The surface this antibody Fv covers on the GGDEF domain-containing protein from Bilophila wadsworthia is mostly helical and rich in arginine, with loops and short stretches of strand alongside. Every structure and binding effect described here is a computational prediction, not a measurement.

Target sequence: MTDLQRDTLTRRLRLAHRDLKRRAEHDGLTGLLTRNALVRRLKPVLAGERAFFLGIMDIDDFRGINDTFGHSAGDVVLRRMGAVLQEQLGDADMASRIGGDEFVFAMPGIVGKESAESLLPRICAASFTHEDVPCPISVSIGFAAFPNDGAAFEVLHKEAGKALYHAKRQGKRQCAFYGELPEPCPRALNGMIV

Starting Fv: VH: QVHLVQSGAEVKKPGASVKVSCKASGYSFLDYYMHWVRQAPGQRLEWMGWIVLVDGNTRYSQKFQDRVTITRDTSASTAYMELSSLRSEDTAVYYCALSDLNPAENQLGIWGQGTMVTVSS VL: DIVMTQSPDSLAVSLGERATINCKSSQNLFSLNHEGNSLAWYQQKPGQPPKLLFYWADIQASGVPDRFSGSGSGTDFTLTISSLQAEDVAVYYCHQNSQQLHTFGGGTKVEIK

Computed backbone of the complex, before any changes:
Amino acid sequence: MTDLQRDTLTRRLRLAHRDLKRRAEHDGLTGLLTRNALVRRLKPVLAGERAFFLGIMDIDDFRGINDTFGHSAGDVVLRRMGAVLQEQLGDADMASRIGGDEFVFAMPGIVGKESAESLLPRICAASFTHEDVPCPISVSIGFAAFPNDGAAFEVLHKEAGKALYHAKRQGKRQCAFYGELPEPCPRALNGMIV
Amino acid sequence: QVHLVQSGAEVKKPGASVKVSCKASGYSFLDYYMHWVRQAPGQRLEWMGWIVLVDGNTRYSQKFQDRVTITRDTSASTAYMELSSLRSEDTAVYYCALSDLNPAENQLGIWGQGTMVTVSS
Amino acid sequence: DIVMTQSPDSLAVSLGERATINCKSSQNLFSLNHEGNSLAWYQQKPGQPPKLLFYWADIQASGVPDRFSGSGSGTDFTLTISSLQAEDVAVYYCHQNSQQLHTFGGGTKVEIK
Repeated sequence: MTDLQRDTLTRRLRLAHRDLKRRAEHDGLTGLLTRNALVRRLKPVLAGERAFFLGIMDIDDFRGINDTFGHSAGDVVLRRMGAVLQEQLGDADMASRIGGDEFVFAMPGIVGKESAESLLPRICAASFTHEDVPCPISVSIGFAAFPNDGAAFEVLHKEAGKALYHAKRQGKRQCAFYGELPEPCPRALNGMIV
Repeated sequence: QVHLVQSGAEVKKPGASVKVSCKASGYSFLDYYMHWVRQAPGQRLEWMGWIVLVDGNTRYSQKFQDRVTITRDTSASTAYMELSSLRSEDTAVYYCALSDLNPAENQLGIWGQGTMVTVSS
Repeated sequence: DIVMTQSPDSLAVSLGERATINCKSSQNLFSLNHEGNSLAWYQQKPGQPPKLLFYWADIQASGVPDRFSGSGSGTDFTLTISSLQAEDVAVYYCHQNSQQLHTFGGGTKVEIK
């Protein structure tokens, strides 16, 4: 009787704490991690030796989707992108929505550049439906490689952002890697901190 | 608040196809994966595949991928599962079930009542 | 392909006694992104669809009696009924949904001894 009541209360307290943690660490719209939760989970990975790619993804013409179909359609697209990232990333991988239509993900469980590149066509296979009309979703992705492109999250994030900008300038619906950009900065590649 | 109603029982001959419907009500249809799960008499549950209701993308169990087609009609809030080249081993109850696109809530919490499909000569 | 193995296949337990159901996955089900295990438990009574009991291994679904508990991590998981009641006679299934691929265990039939 008291043992059963004590066990029940302990379980309920544990579940309440976990539920509170989930709400604090996950984006309410997409269910992906918040930026801070992603960074916290990356700290031990960045302290280790396992190489991985950090990716930044933007939805191409997201403002145009909102302007044409309304903000509720934009929310549908965001929820779909969150789901499609979860469908493509493994249990060791992490994803976050860090801005309106900007997503960050880390792939310690995915080995090799080819595996990272293959995400783009799989993500772009997603679409959304507005008033029974299918509408394609297009994304652009920038990648930075740990540790070759940097050892700190903020450095990798900035570098992946530069790669993303390059992908967008090259016509969108593509990915780019920081270490392969034309005219890379030698200081950044040599670990020189500005 | 979400409720799933499936089409009625079917009797089919070997080699035929069957198409089972699952109509959803009381919610936003596009916020879910729709799954199909079957159970032969006295046997385990078998996952067949899902469809993303918002865009129609599918993923199938390796066992069924050559014979199953899952589709949806968003205007009717209905998903469909078609199984072709039926065999006696396909005699089972076929369930539809929903999981949320939000991966923190991706459990199969809402189930249809089941549709019995009997394959006999 | 992740294989889910349940044991025992059937279990006879006296009313008020503890029932223990085990589930083993062929791969680690822990998700770093969610800091939890991608495992659920279902109860199925004859002629009814499955009913969700637990998700993320140990999160209790709404309306599930407190005598049920889920535990385990990685590859080994347990569903426990602390004091079996007559209405608990059913088949119990574990289920993994890692990477949106789904596999059910073979089931454990629980009966009254």

Binder residues carry HC or LC for heavy or light chain, and all others belong to the target. Numbering is sequential along each chain, not by an antibody scheme. Each variant is built on the best design so far, which I call the template.

Start with HC Y33T + LC Q60I. HC Tyr33, in CDR-H1, packs against Glu87 and hydrogen bonds to it, while LC Gln60 in CDR-L2 only grazes Arg11. For this variant, predicted affinity falls sharply relative to the template. No reliable pose emerges. Threonine is probably too short to replace the tyrosine at Glu87, but the two mutations cannot be separated.

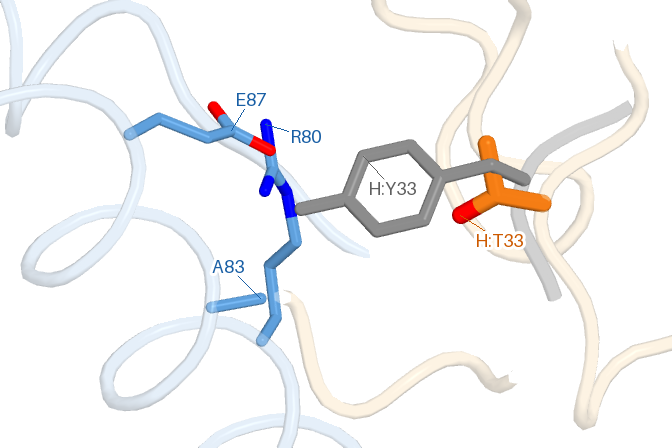
HC Y33T laid onto the template's pose near target Arg80, Ala83 and Glu87, with the old side chain gray, the new one orange and target residues blue. Throughout, dashed lines are the polar contacts of just the one model drawn; some don't hold up in repeat predictions, and the text doesn't count them.

HC N57E changes a CDR-H2 asparagine that hydrogen bonds to the backbone of Ala125. Against the target, this variant is predicted to perform far worse than the template. Its placement is uncertain, so I can only infer a cause: glutamate is longer, cannot donate a hydrogen bond, and brings negative charge near Glu87.

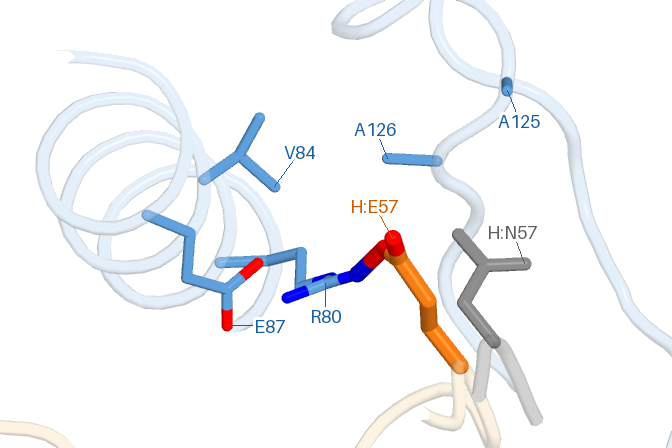
HC N57E with target Arg80, Glu87, Ala125 and Ala126.

In the same loop, HC V54F replaces a valine that rests against Arg80 and Phe128 and hydrogen bonds through its backbone to Thr129. According to the prediction, the variant binds much worse than the template. The model settles on no dependable complex. Perhaps the ring is too bulky here and pushes the loop away from the target's strand.

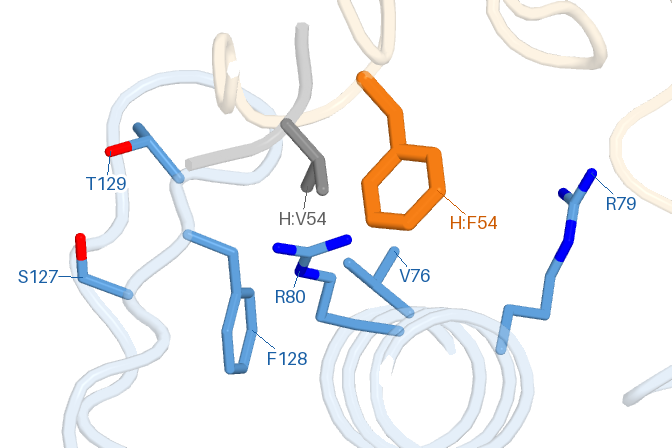
HC V54F among target Arg80, Phe128 and Thr129.

HC D55G + LC D58S mutates two aspartates. HC Asp55 forms a salt bridge with Arg80, lies against Arg80 and Ser127, and hydrogen bonds to the Ser127 backbone. LC Asp58, in CDR-L2, pairs with Arg18. Computed affinity drops far below the template's. There is no trustworthy pose to inspect. Losing acidic partners for the arginines is a plausible cause, though either mutation could dominate.

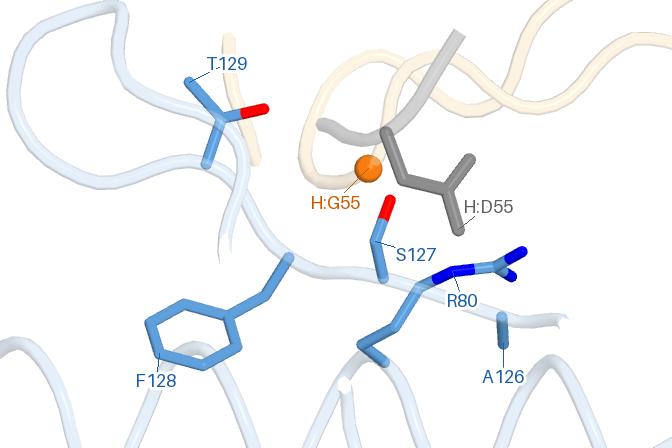
HC D55G beside target Arg80, Ser127 and Phe128.

HC R59Y alters a CDR-H2 arginine that only brushes Glu87 and Gln88. In the model, this variant performs far worse than the template. The tyrosine finds no stable partner. LC Gln99 loses its packing on Gly90, while LC Asn33 and LC Gln100 gain hydrogen bonds. These shifts hardly explain so large a drop, although positive charge near Glu87 may be helpful even without a close contact.

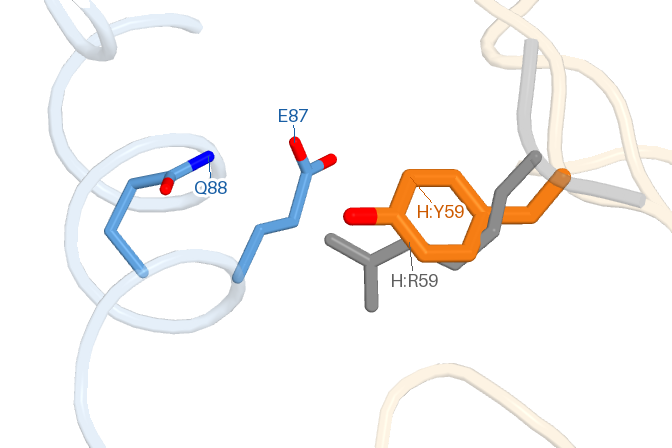
HC R59Y near target Glu87 and Gln88.

HC D55F returns to the aspartate that engages Arg80 and Ser127, now as a single mutation. The prediction has it binding far worse than the template. Again the pose is unresolved. Glycine and phenylalanine differ greatly in size but both lack the carboxylate, which suggests that charge and hydrogen bonding are what this position supplies.

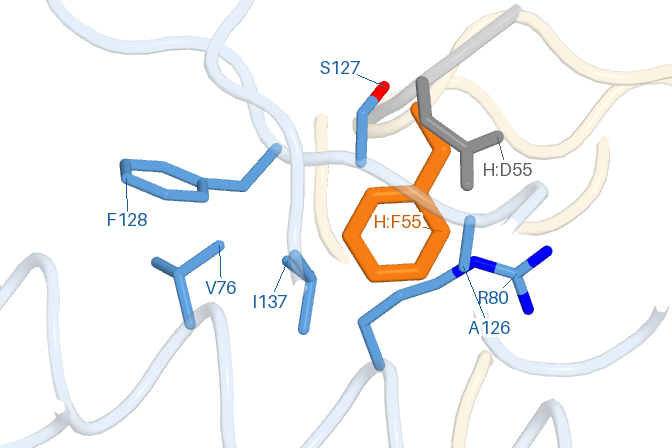
HC D55F laid onto the template's pose near target Arg80, Ser127 and Phe128.

In CDR-L1, LC N33Q lengthens an asparagine that packs against the target's Leu33 and Met94 and hydrogen bonds to the Ala95 backbone. Predicted affinity rises, and this variant becomes the template. Glutamine keeps those contacts, adds a hydrogen bond to Gln86 and makes another through its backbone to Arg41. Elsewhere, the HC Ala104 backbone now bonds to Arg22. The extra methylene seems to give the same amide a more useful reach.

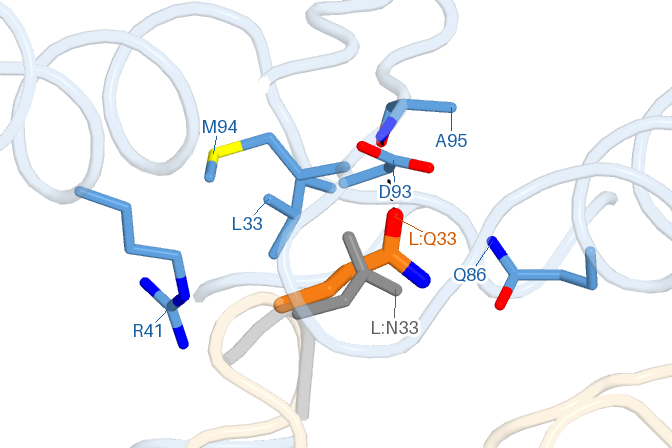
LC N33Q with target Leu33, Arg41, Gln86, Met94 and Ala95.

HC A104L enlarges that CDR-H3 alanine, whose contact is the backbone hydrogen bond to Arg22. The variant is modelled as performing better than the template and replaces it. Leucine packs against His26, and the Arg22 bond is no longer seen. Presumably covering the histidine ring with a nonpolar side chain is worth more.

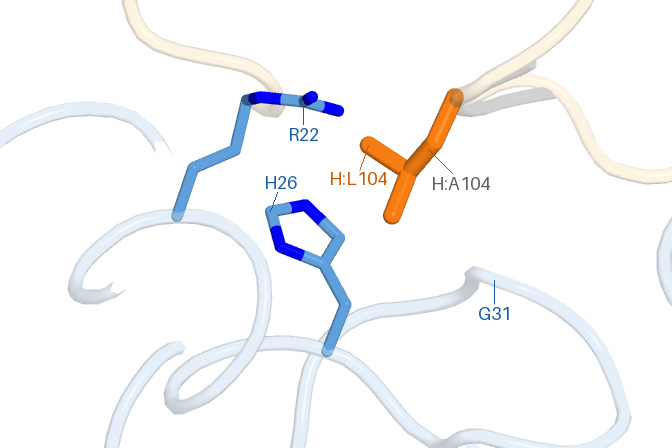
HC A104L near target Arg22, His26 and Gly31.

LC H34F + LC E35Q changes neighbors in CDR-L1. LC His34 makes marginal contact with His26 and Gln86. LC Glu35 forms salt bridges with Lys21, Arg40 and Arg41 and packs on Arg41, but also sits close to the like-charged Glu25. According to the prediction, this variant binds better than the template, so both mutations are carried forward.

The phenylalanine packs against His26 and Gln86, while the glutamine retains only the Arg41 packing. LC Leu32 now leans on Arg41, LC Trp56 on Arg22, and LC Tyr55 hydrogen bonds to Arg23. Meanwhile LC Leu32 loses its backbone bond to Asp91, and LC Gln100 leaves Glu87. Better packing, relief of repulsion from Glu25, or both may outweigh the lost salt bridges, but neither mutation is tested alone.

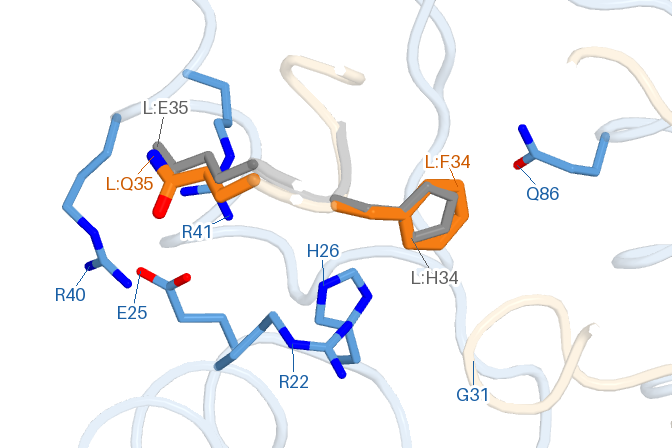
LC H34F + LC E35Q with target Glu25, His26, Arg40, Arg41 and Gln86.

HC L30H + LC I59D changes two peripheral residues. HC Leu30 in CDR-H1 just reaches Thr129, and LC Ile59 in CDR-L2 skims Arg18, Asp19 and Arg22. Predicted affinity stays about level, and the template is kept. The histidine has no lasting contact, while the aspartate forms salt bridges with Arg18 and Arg22. However, HC Glu105 and LC Tyr55 both let go of Arg23, and HC Arg59 loses a hydrogen bond it makes in the template to the Glu87 backbone. Gains and losses may simply cancel.

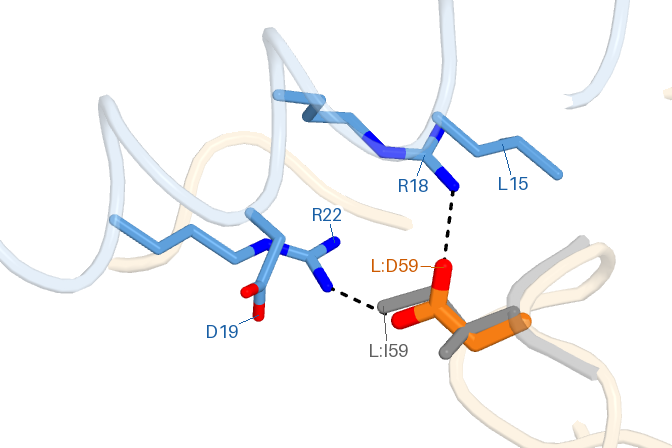
LC I59D facing target Arg18, Asp19 and Arg22.

HC V52G removes a CDR-H2 side chain that packs against Arg80. This variant is expected to perform worse against the target than the template. Glycine makes no consistent contact, and HC Asp55 loses its hold on Arg80 and the Ser127 backbone, ending up near the like-charged Glu87. Arg80 instead meets HC Leu30 and HC Asp31. The valine likely helps keep the loop and the arginine aligned.

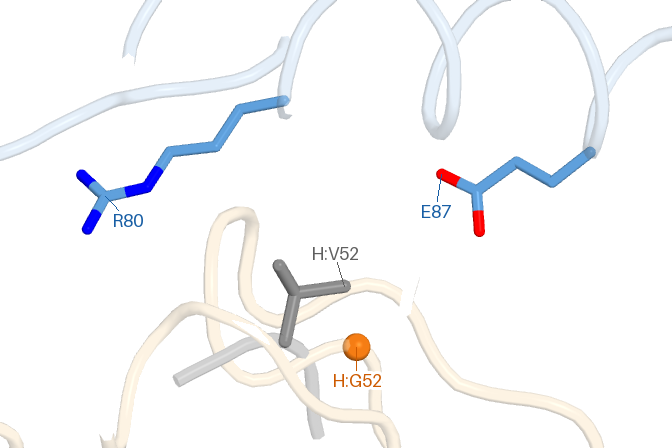
HC V52G near target Arg80 and Glu87.

In HC L101Y + LC L32D, the CDR-H3 leucine starts out against Ala83. The CDR-L1 leucine packs on Arg41 and Met94, with a backbone hydrogen bond to Arg41. The computed binding is weaker than the template's. Tyrosine keeps Ala83 and reaches Arg79, but aspartate preserves only the backbone bond. HC Asp55 stops packing on Arg80 and HC Arg59 loses its Glu87 bond, while LC Gln99 and LC Gln100 gain contacts with Asp91 and Glu87, respectively. I suspect the lost nonpolar cover on Met94, though the tyrosine could also be responsible.

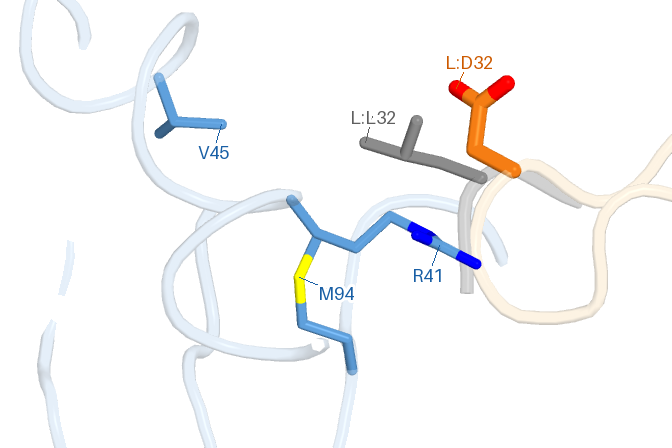
LC L32D with target Arg41, Val45 and Met94.

HC L30F + HC P103R replaces the leucine at the edge of Thr129 and a CDR-H3 proline that sits against Gly31 and Gln86. Modelled affinity is essentially unchanged, so the template stands. Phenylalanine packs on Thr129, whereas arginine only grazes Gln86 and Asp91. HC Asp31 and HC Asp100 gain contacts with Arg79, and HC Leu104 with Arg22, but LC Leu32 loses packing on Arg41 and LC Gln99 on Asp91. This looks like an even exchange.

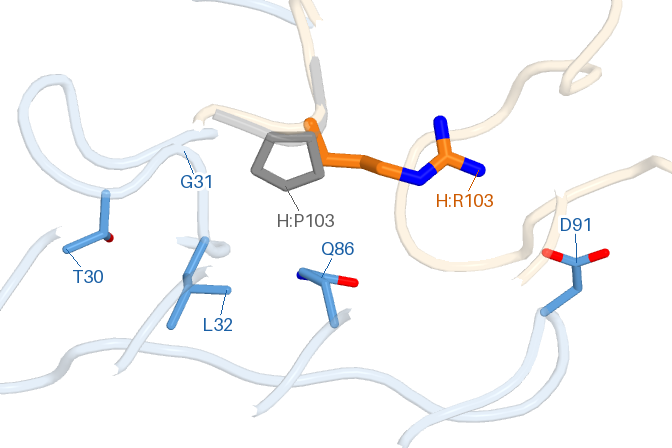
HC P103R near target Gly31, Gln86 and Asp91.

HC D31N neutralizes the CDR-H1 aspartate that forms a salt bridge with Arg79. The variant is predicted to perform on par with the template and is not adopted. Asparagine only lightly touches Val76 and Arg79, and the bond from HC Arg59 to Glu87 disappears. The salt bridge apparently adds little, perhaps because water competes for it.

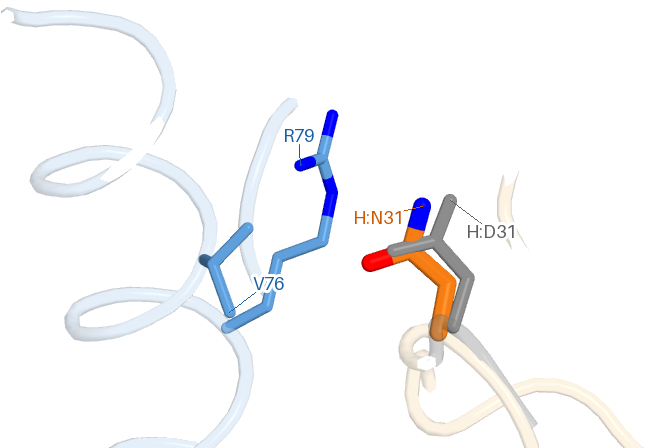
HC D31N beside target Val76 and Arg79.

The best design overall carries HC A104L + LC N33Q + LC H34F + LC E35Q. It has a confidently modelled interface and is predicted to bind far better than the starting Fv.

Final Fv: VH: QVHLVQSGAEVKKPGASVKVSCKASGYSFLDYYMHWVRQAPGQRLEWMGWIVLVDGNTRYSQKFQDRVTITRDTSASTAYMELSSLRSEDTAVYYCALSDLNPLENQLGIWGQGTMVTVSS VL: DIVMTQSPDSLAVSLGERATINCKSSQNLFSLQFQGNSLAWYQQKPGQPPKLLFYWADIQASGVPDRFSGSGSGTDFTLTISSLQAEDVAVYYCHQNSQQLHTFGGGTKVEIK

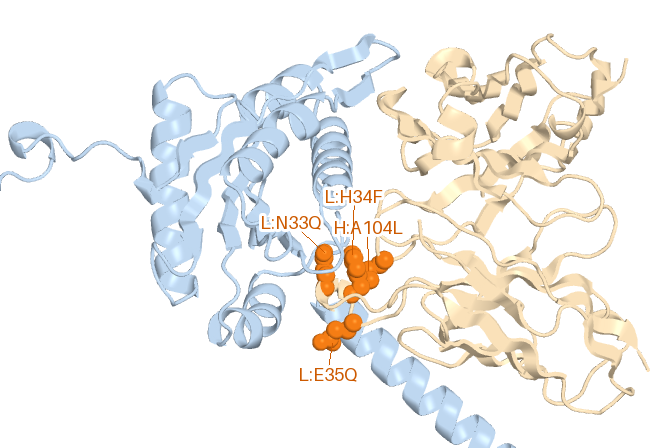
The whole final complex, with the target pale blue, the binder pale orange and side chains that differ from the start as orange spheres.

So what does this target want? Around Arg80, Glu87 and the stretch from Ala125 to Thr129, the predictions favor leaving CDR-H2 as it is: compact valines at HC 52 and 54, aspartate at HC 55, asparagine at HC 57 and arginine at HC 59. Avoid aromatics at HC 54, 55 and 59, glycine at HC 52 and glutamate at HC 57. Keeping HC Tyr33, HC Leu101, LC Leu32 and LC Asp58 is also prudent, although that evidence comes from paired mutations.

The predicted gains lie around His26, Gln86 and Met94. They favor the longer amide of glutamine at LC 33, a nonpolar leucine at HC 104, and, as a pair, phenylalanine at LC 34 with neutral glutamine at LC 35. Despite all the arginines, do not add acids indiscriminately. New salt bridges from LC 59 come with no net predicted gain, and the one from HC 31 appears dispensable.